A tyrosine on a beta strand is the landmark of this binding site, with two tryptophans, an arginine, a lysine and a pair of aspartates around it. The target is a Streptomyces killer toxin-like beta/gamma crystallin domain-containing protein from Cryptosporangium arvum, and the binder is a 125-residue nanobody. Every structure and every change in binding here comes from computation, not measurement.

The target: MSRKFHGGRNGMRKPTTVALTIVAMALAVLGWQSPALAVNEVACGTRTDLAKAWDVSGTHCYANAGAMSINLTNVTRLCAGNNVVSWTVWPTATSATQLRQNRWQCNYDVRFVKATRVSIS

The starting nanobody: DVQLVESGGGLVQPGGSLRLSCAASGRTSSLIITGWFRQAPGKAREFVVAIDYDGDTSDAVSLEGRFTISRDNAKNTVYLQINSLRPEDTAVYYCASVRRSYYVSIIDESEYNYWGQGTLVTVSS

In silico complex, binder last:
């Protein structure tokens, strides 16, 4: 039995077919939110210890151990922050390589067409 | 071809604040990072904080955010604001800069090409 909540009709408030649709979507979303054992993108904010990438759209910061698929274009700078980081980077549209960084290492003036994965150990 | 001159050191009481300045002259357009290191008596020189040419900063986590770096491009000057000073902050503070490079380990003093003479900060206990 679920706890009391509420049930019933699920403690939602709402009224109508729309409310039921929302509940179904929320449950599906919860299933998709299983803990990812992966890096996540975060706001850079005032943090200086994050893994950080600069591409055509601006700056991107990453946190937590694991890995994440990314889609960065025209990458010009990569910094590890307080992390050991590996990036899958593409010097050309068809050739990928791994760029590894130790803590507080930066690579300036790189010219990667794209970056497709970040891994933090 | 680059000279760095620190100023603003002195004697302060615990809990006080101080702002250090690092004025750069010469071929400063070649610099990508300017930072601050400090050396307490009898200790190795250690990284404090740095700022790069577009304003991104890196700071030593152990300093608990008490050290803030900023830059005034019009004056070619980098500042270090030190708040909540403690006796253990007593040290000679050095400004240093990195010439444009493909790789930089920001906290590694051996990466820094240009150094000022240092300015002494004393926090009386």
């Amino acid at each position: 039995m679920s706890r009391k909540f509420h049930g019933g009709r699920n403690g939602m408030r709402k009224p109508t077919t729309v409310a039921l649709t929302i509940v179904a979507m929320a449950l599906a979303v919860l299933g998709w939110q299983s803990p990812a054992l992966a890096v996540n993108e975060v706001a850079c904010g005032t943090r200086t210890d994050l893994a950080k990438a600069w591409d055509v759209s601006g700056t991107h910061c990453y946190a937590n151990a694991g890995a994440m698929s990314i889609n960065l274009t025209n990458v010009t700078r990569l910094c590890a922050g307080n992390n050991v980081v590996s990036w899958t980077v593409w010097p050309t549209a068809t050739s990928a390589t791994q760029l590894r960084q130790n803590r507080w290492q930066c690579n300036y003036d790189v010219r990667f067409v794209k970056a497709t994965r970040v891994s933090i150990s | 071809d680059v000279q760095l001159v620190e100023s603003g050191g002195g004697l302060v009481q615990p809990g006080g604040s101080l702002r250090l300045s690092c004025a750069a002259s010469g071929r400063t357009s070649s610099l990508i990072i300017t930072g601050w290191f400090r050396q307490a008596p009898g200790k190795a020189r250690e990284f404090v904080v740095a700022i790069d040419y577009d304003g991104d900063t890196s700071d030593a986590v152990s300093l608990e955010g008490r050290f803030t770096i900023s830059r005034d491009n019009a004056k070619n000057t980098v500042y270090l604001q030190i708040n909540s000073l403690r006796p253990e902050d007593t040290a000679v503070y050095y400004c240093a800069s990195v010439r444009r490079s493909y790789y930089v380990s920001i906290i590694d003093e051996s990466e820094y090409n240009y150094w000022g003479q240092g300015t002494l900060v004393t926090v009386s206990s």

Numbering runs sequentially along each chain, not by an antibody scheme. At the start, the binder's CDR3 loop pairs with a target strand: Y102, V104 and I106 make backbone hydrogen bonds to target Y108, C106 and W104, respectively. Salt bridges join binder D52 and D54 to target R77, binder D56 to target K52, and binder R100 to target D109.

Round 1 makes I32->L and Y102->S in the binder: likely a better binder than the start, by prediction. L32 still rests against target Y108, and S102 keeps the backbone bond while giving up the ring's contact with target V110. Binder D52 gains a hydrogen bond to target Y108. Neither mutation can take sole credit, and both go into the current lead.

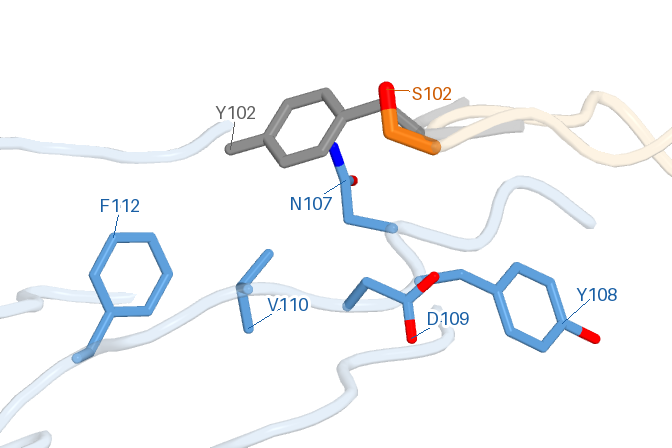
Y102->S, with the old side chain gray, the new one orange, and target residues, including Y108, D109 and V110, blue. Dashes in these pictures mark polar contacts in a single prediction; some don't hold up in repeat predictions, and the text doesn't count them.

Here's my read on round 2, I106->D: probably a large loss in predicted affinity. Isoleucine lies against target C106 and bonds to the backbone of target W104, whereas the aspartate variant finds no reliable pose. Burying a charge in this nonpolar spot is presumably costly.

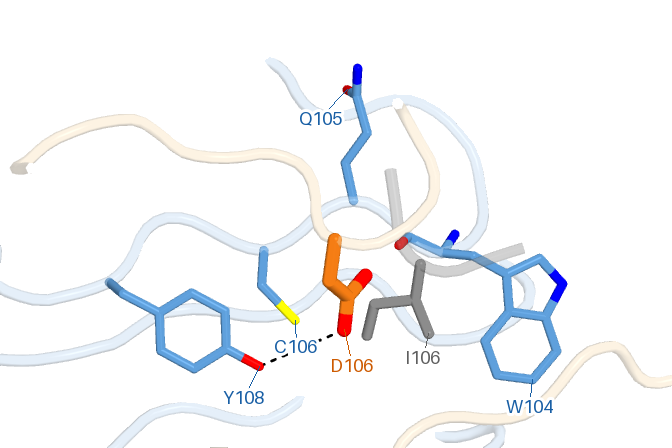
I106->D beside target W104, Q105, C106 and Y108.

In round 3, the D52->L variant is predicted to bind far less tightly than the current lead. The aspartate bridges to target R77 and hydrogen-bonds to target Y108. Leucine can do neither, which may be why no convincing complex emerges.

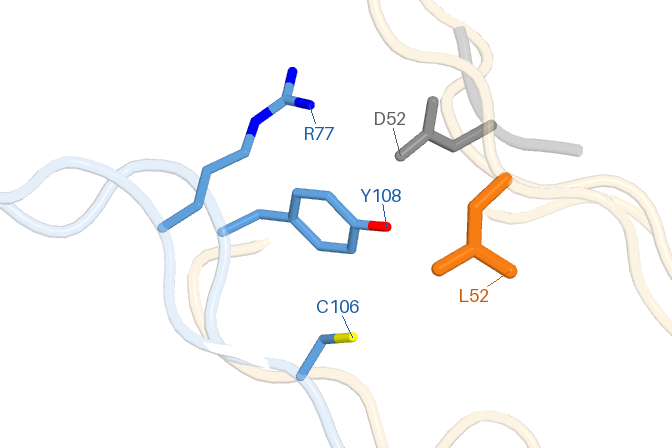
D52->L with target R77, C106 and Y108.

Round 4 puts Y103->V in the binder: likely better than the current lead, as computed. Tyrosine hydrogen-bonds to target Q105, while valine sits against both Q105 and N107 on the target. Valine favors beta strands, which may outweigh losing that bond and another from binder S105. The mutation stays.

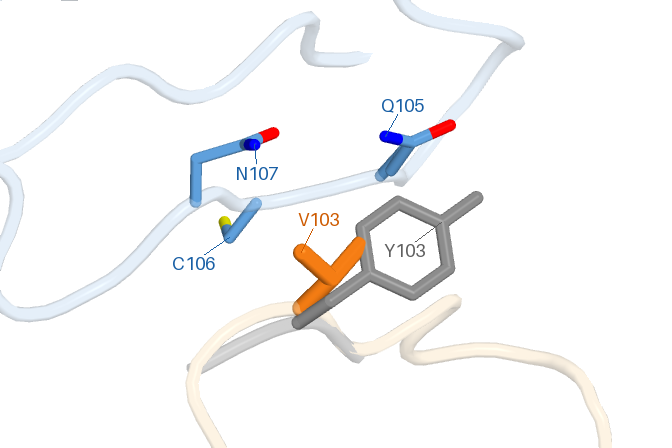
Y103->V against target Q105, C106 and N107.

My read on I107->P, round 5: probably a steep drop in modelled affinity. Proline touches target W104 as isoleucine does, but binder D59 loses its backbone hydrogen bond to target T48. The rigid ring may strain the end of the paired strand.

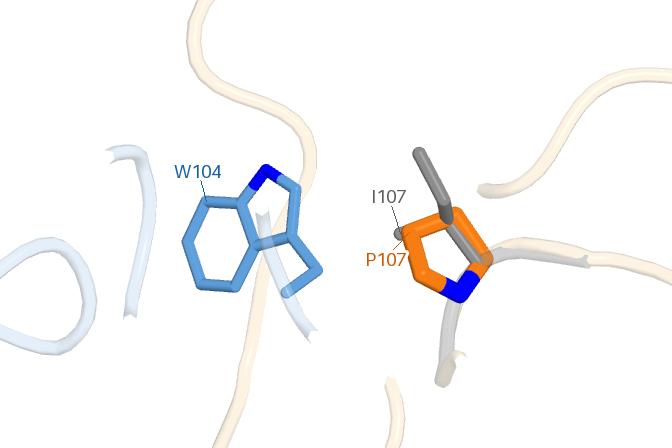
I107->P next to target W104.

Round 6 combines Y53->F and I106->P, and the variant is expected to bind much more weakly than the current lead. F53 stays against target Y108 but loses the hydrogen bond to target R77. P106 touches target W104 but loses the backbone bond to it, along with the contact with target C106. Proline, lacking an amide hydrogen, is the natural suspect, though this pair cannot settle that.

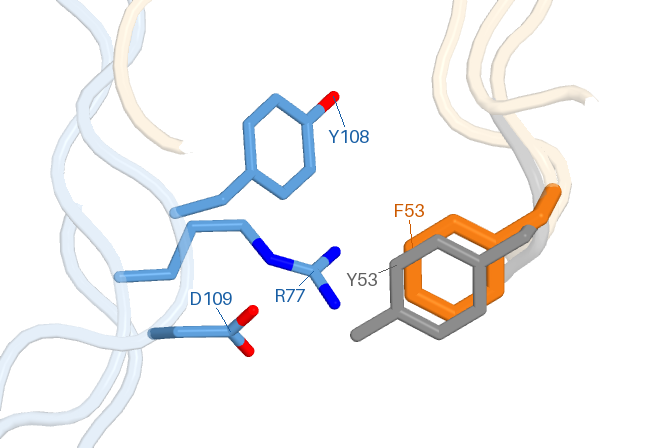
Y53->F with target R77, Y108 and D109.

Round 7 brings S101->T: predicted to be a better binder, and carried forward. Both residues only graze target Y108, against which binder V104 now settles as binder I33 eases away. Threonine's branching may steady the strand, but the contacts offer no clear explanation.

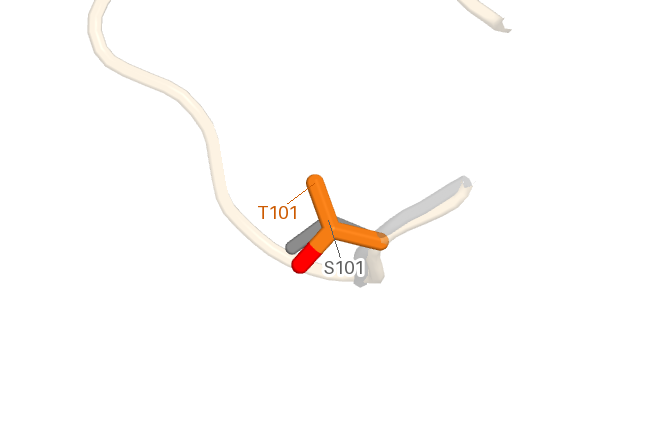
S101->T, with no target residue near enough to draw.

Round 8 retries I107->P on the updated lead: probably a large loss in computed affinity. Where isoleucine leans on target W104, the proline variant now has no dependable pose. Two backgrounds suggest that proline does not suit this position.

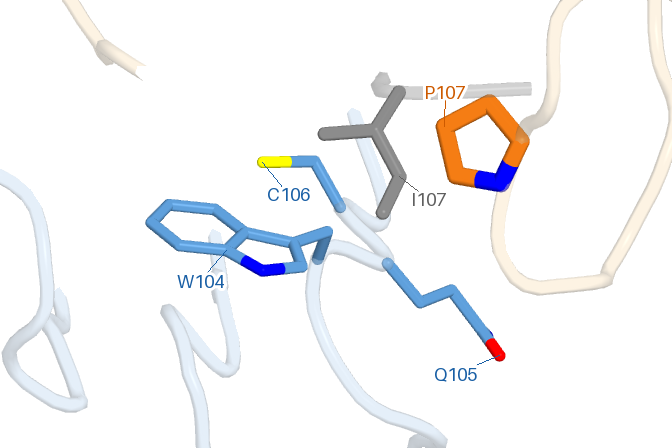
I107->P, laid onto the earlier design's pose, with target W104, Q105 and C106.

In round 9, Y53->F alone is predicted to bind about as tightly as the current lead. The hydrogen bond to target R77 goes, but the ring lies against target R77 and Y108. The hydroxyl looks dispensable, which points to I106->P as the trouble in round 6. The lead keeps Y53.

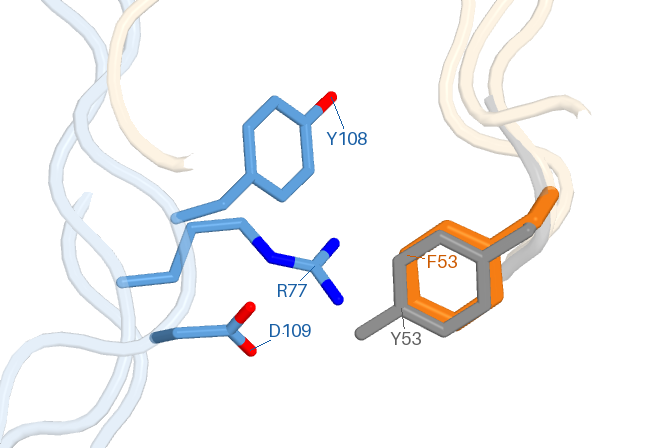
Y53->F among target R77, Y108 and D109.

Round 10 tries I106->F: likely a far poorer binder, by prediction. Phenylalanine keeps the backbone bond and the contact with target C106, and also presses on target W104. Elsewhere, binder V61 reaches target N82 and binder D59 loses its backbone bond to target T48. The larger ring may nudge the binder out of position, so added contact need not help.

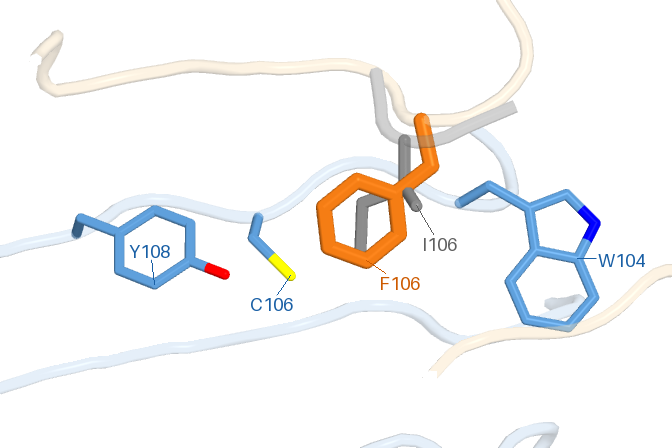
I106->F beside target W104, C106 and Y108.

My read on round 11, T57->R with S102->D: probably a sharp fall in predicted affinity. Binder position 57 only brushes target T48 either way. D102 retains the backbone bond to target Y108 but brings a negative charge close to target D109, making repulsion a plausible cause.

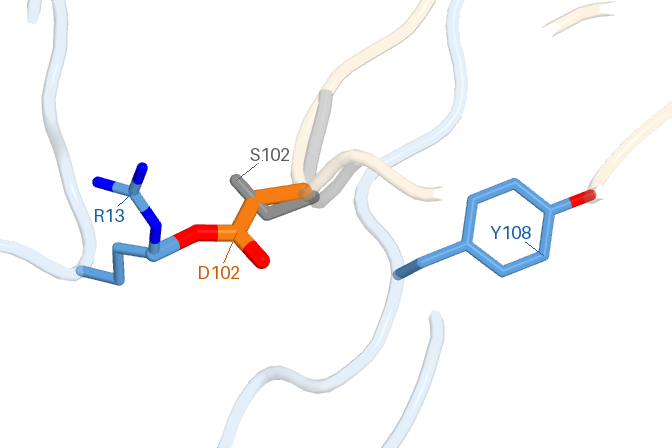
S102->D, with the old binder laid onto the new pose, near target R13 and Y108.

The I33->A variant of round 12 is modelled as binding far less tightly than the current lead. Isoleucine merely skims target Y108, and alanine makes no lasting contact. Binder I106 also loses its hold on target C106, so I33 may be buttressing the binding loops.

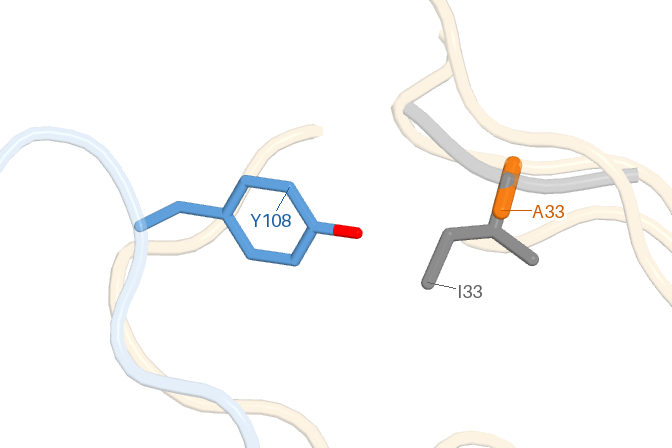
I33->A with target Y108.

Round 13 makes the reversion L32->I: expected to be a poorer binder than the current lead. Both isomers touch target Y108, and binder I33 regains contact with it, but binder D52 loses its hydrogen bond to that tyrosine. This bond arrived in round 1, suggesting that leucine's shape helps it form. L32 stays.

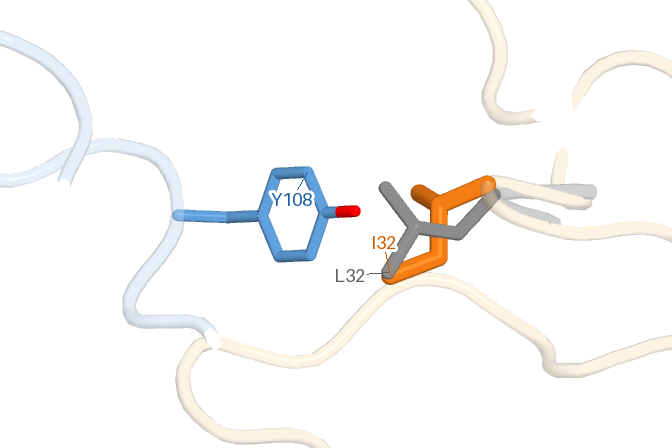
L32->I next to target Y108.

For round 14, L31->I, my read is probably no real difference in predicted affinity. Neither side chain makes steady contact with the target, and the lead keeps L31.

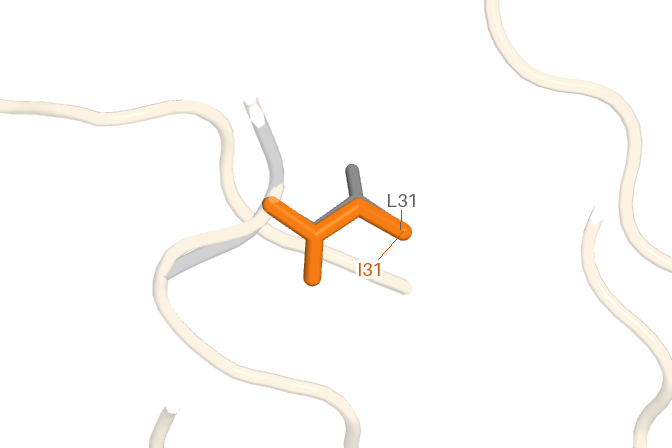
L31->I, with no target residue within drawing range.

In round 15, T57->R alone is computed to bind about as tightly as the current lead. Arginine lies along target T48 and hydrogen-bonds to the backbone of target T46, while binder D59 loses a hydrogen bond to T48. The trade looks even and is not kept, but it implicates S102->D in round 11.

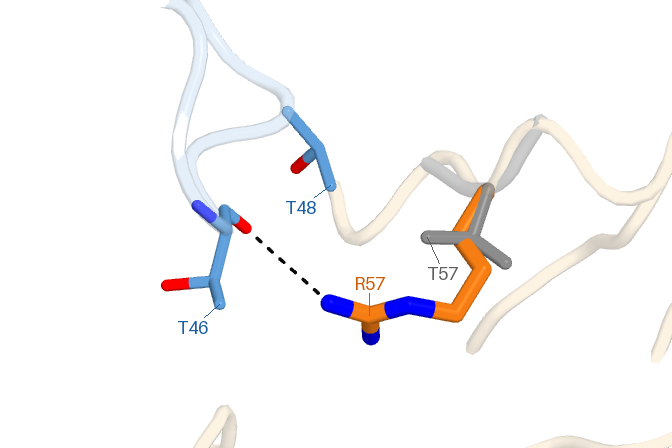
T57->R with target T46 and T48.

Round 16 puts S58->T in the binder: likely better than the current lead, by prediction, and it is kept. Both residues touch target W104, and binder V61 now joins in, though binder D59 gives up a hydrogen bond to target T48. The added methyl group may help enclose the tryptophan.

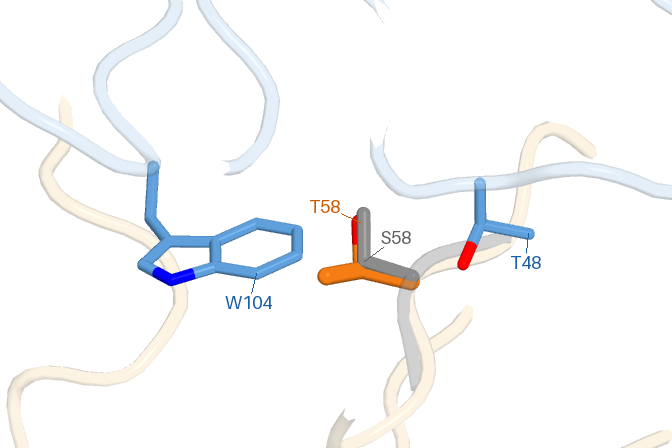
S58->T beside target T48 and W104.

The best design overall carries I32->L, S58->T, S101->T, Y102->S and Y103->V. It is predicted to bind far better than the start, with a confidently modelled interface.

The final nanobody: DVQLVESGGGLVQPGGSLRLSCAASGRTSSLLITGWFRQAPGKAREFVVAIDYDGDTTDAVSLEGRFTISRDNAKNTVYLQINSLRPEDTAVYYCASVRRTSVVSIIDESEYNYWGQGTLVTVSS

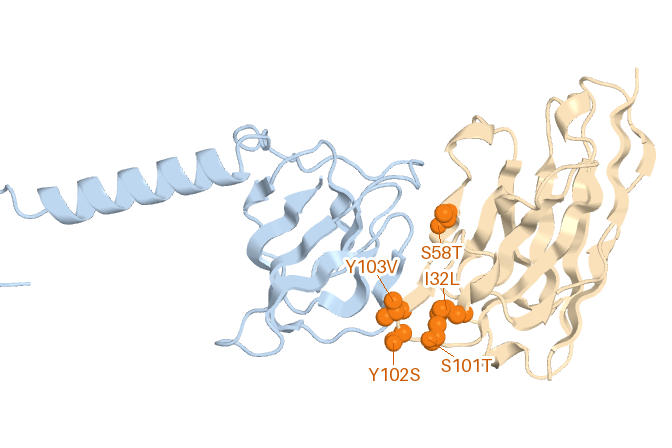
The whole final complex, with the target pale blue, the binder pale orange, and side chains that differ from the start as orange spheres.

So what does this target want? The predictions favor a CDR3 that pairs with the target's W104 to Y108 stretch through the backbones of binder positions 102, 104 and 106. Beta-branched side chains suit this strand: threonine at 101, valine at 103 and 104, and isoleucine at 106 and 107. They also favor nonpolar cover for the target's rings, with binder L32 and an aromatic residue at 53 against Y108, and binder T58, V61 and I107 around W104. The favored design keeps charges complementary, with binder D52 and D54 facing target R77, binder D56 facing target K52, and binder R100 facing target D109.

On the binder, the predictions argue against aspartate, phenylalanine and probably proline at 106, proline at 107, leucine in place of D52, isoleucine at 32, and trimming I33 to alanine. A negative charge at binder position 102, next to target D109, also looks best avoided.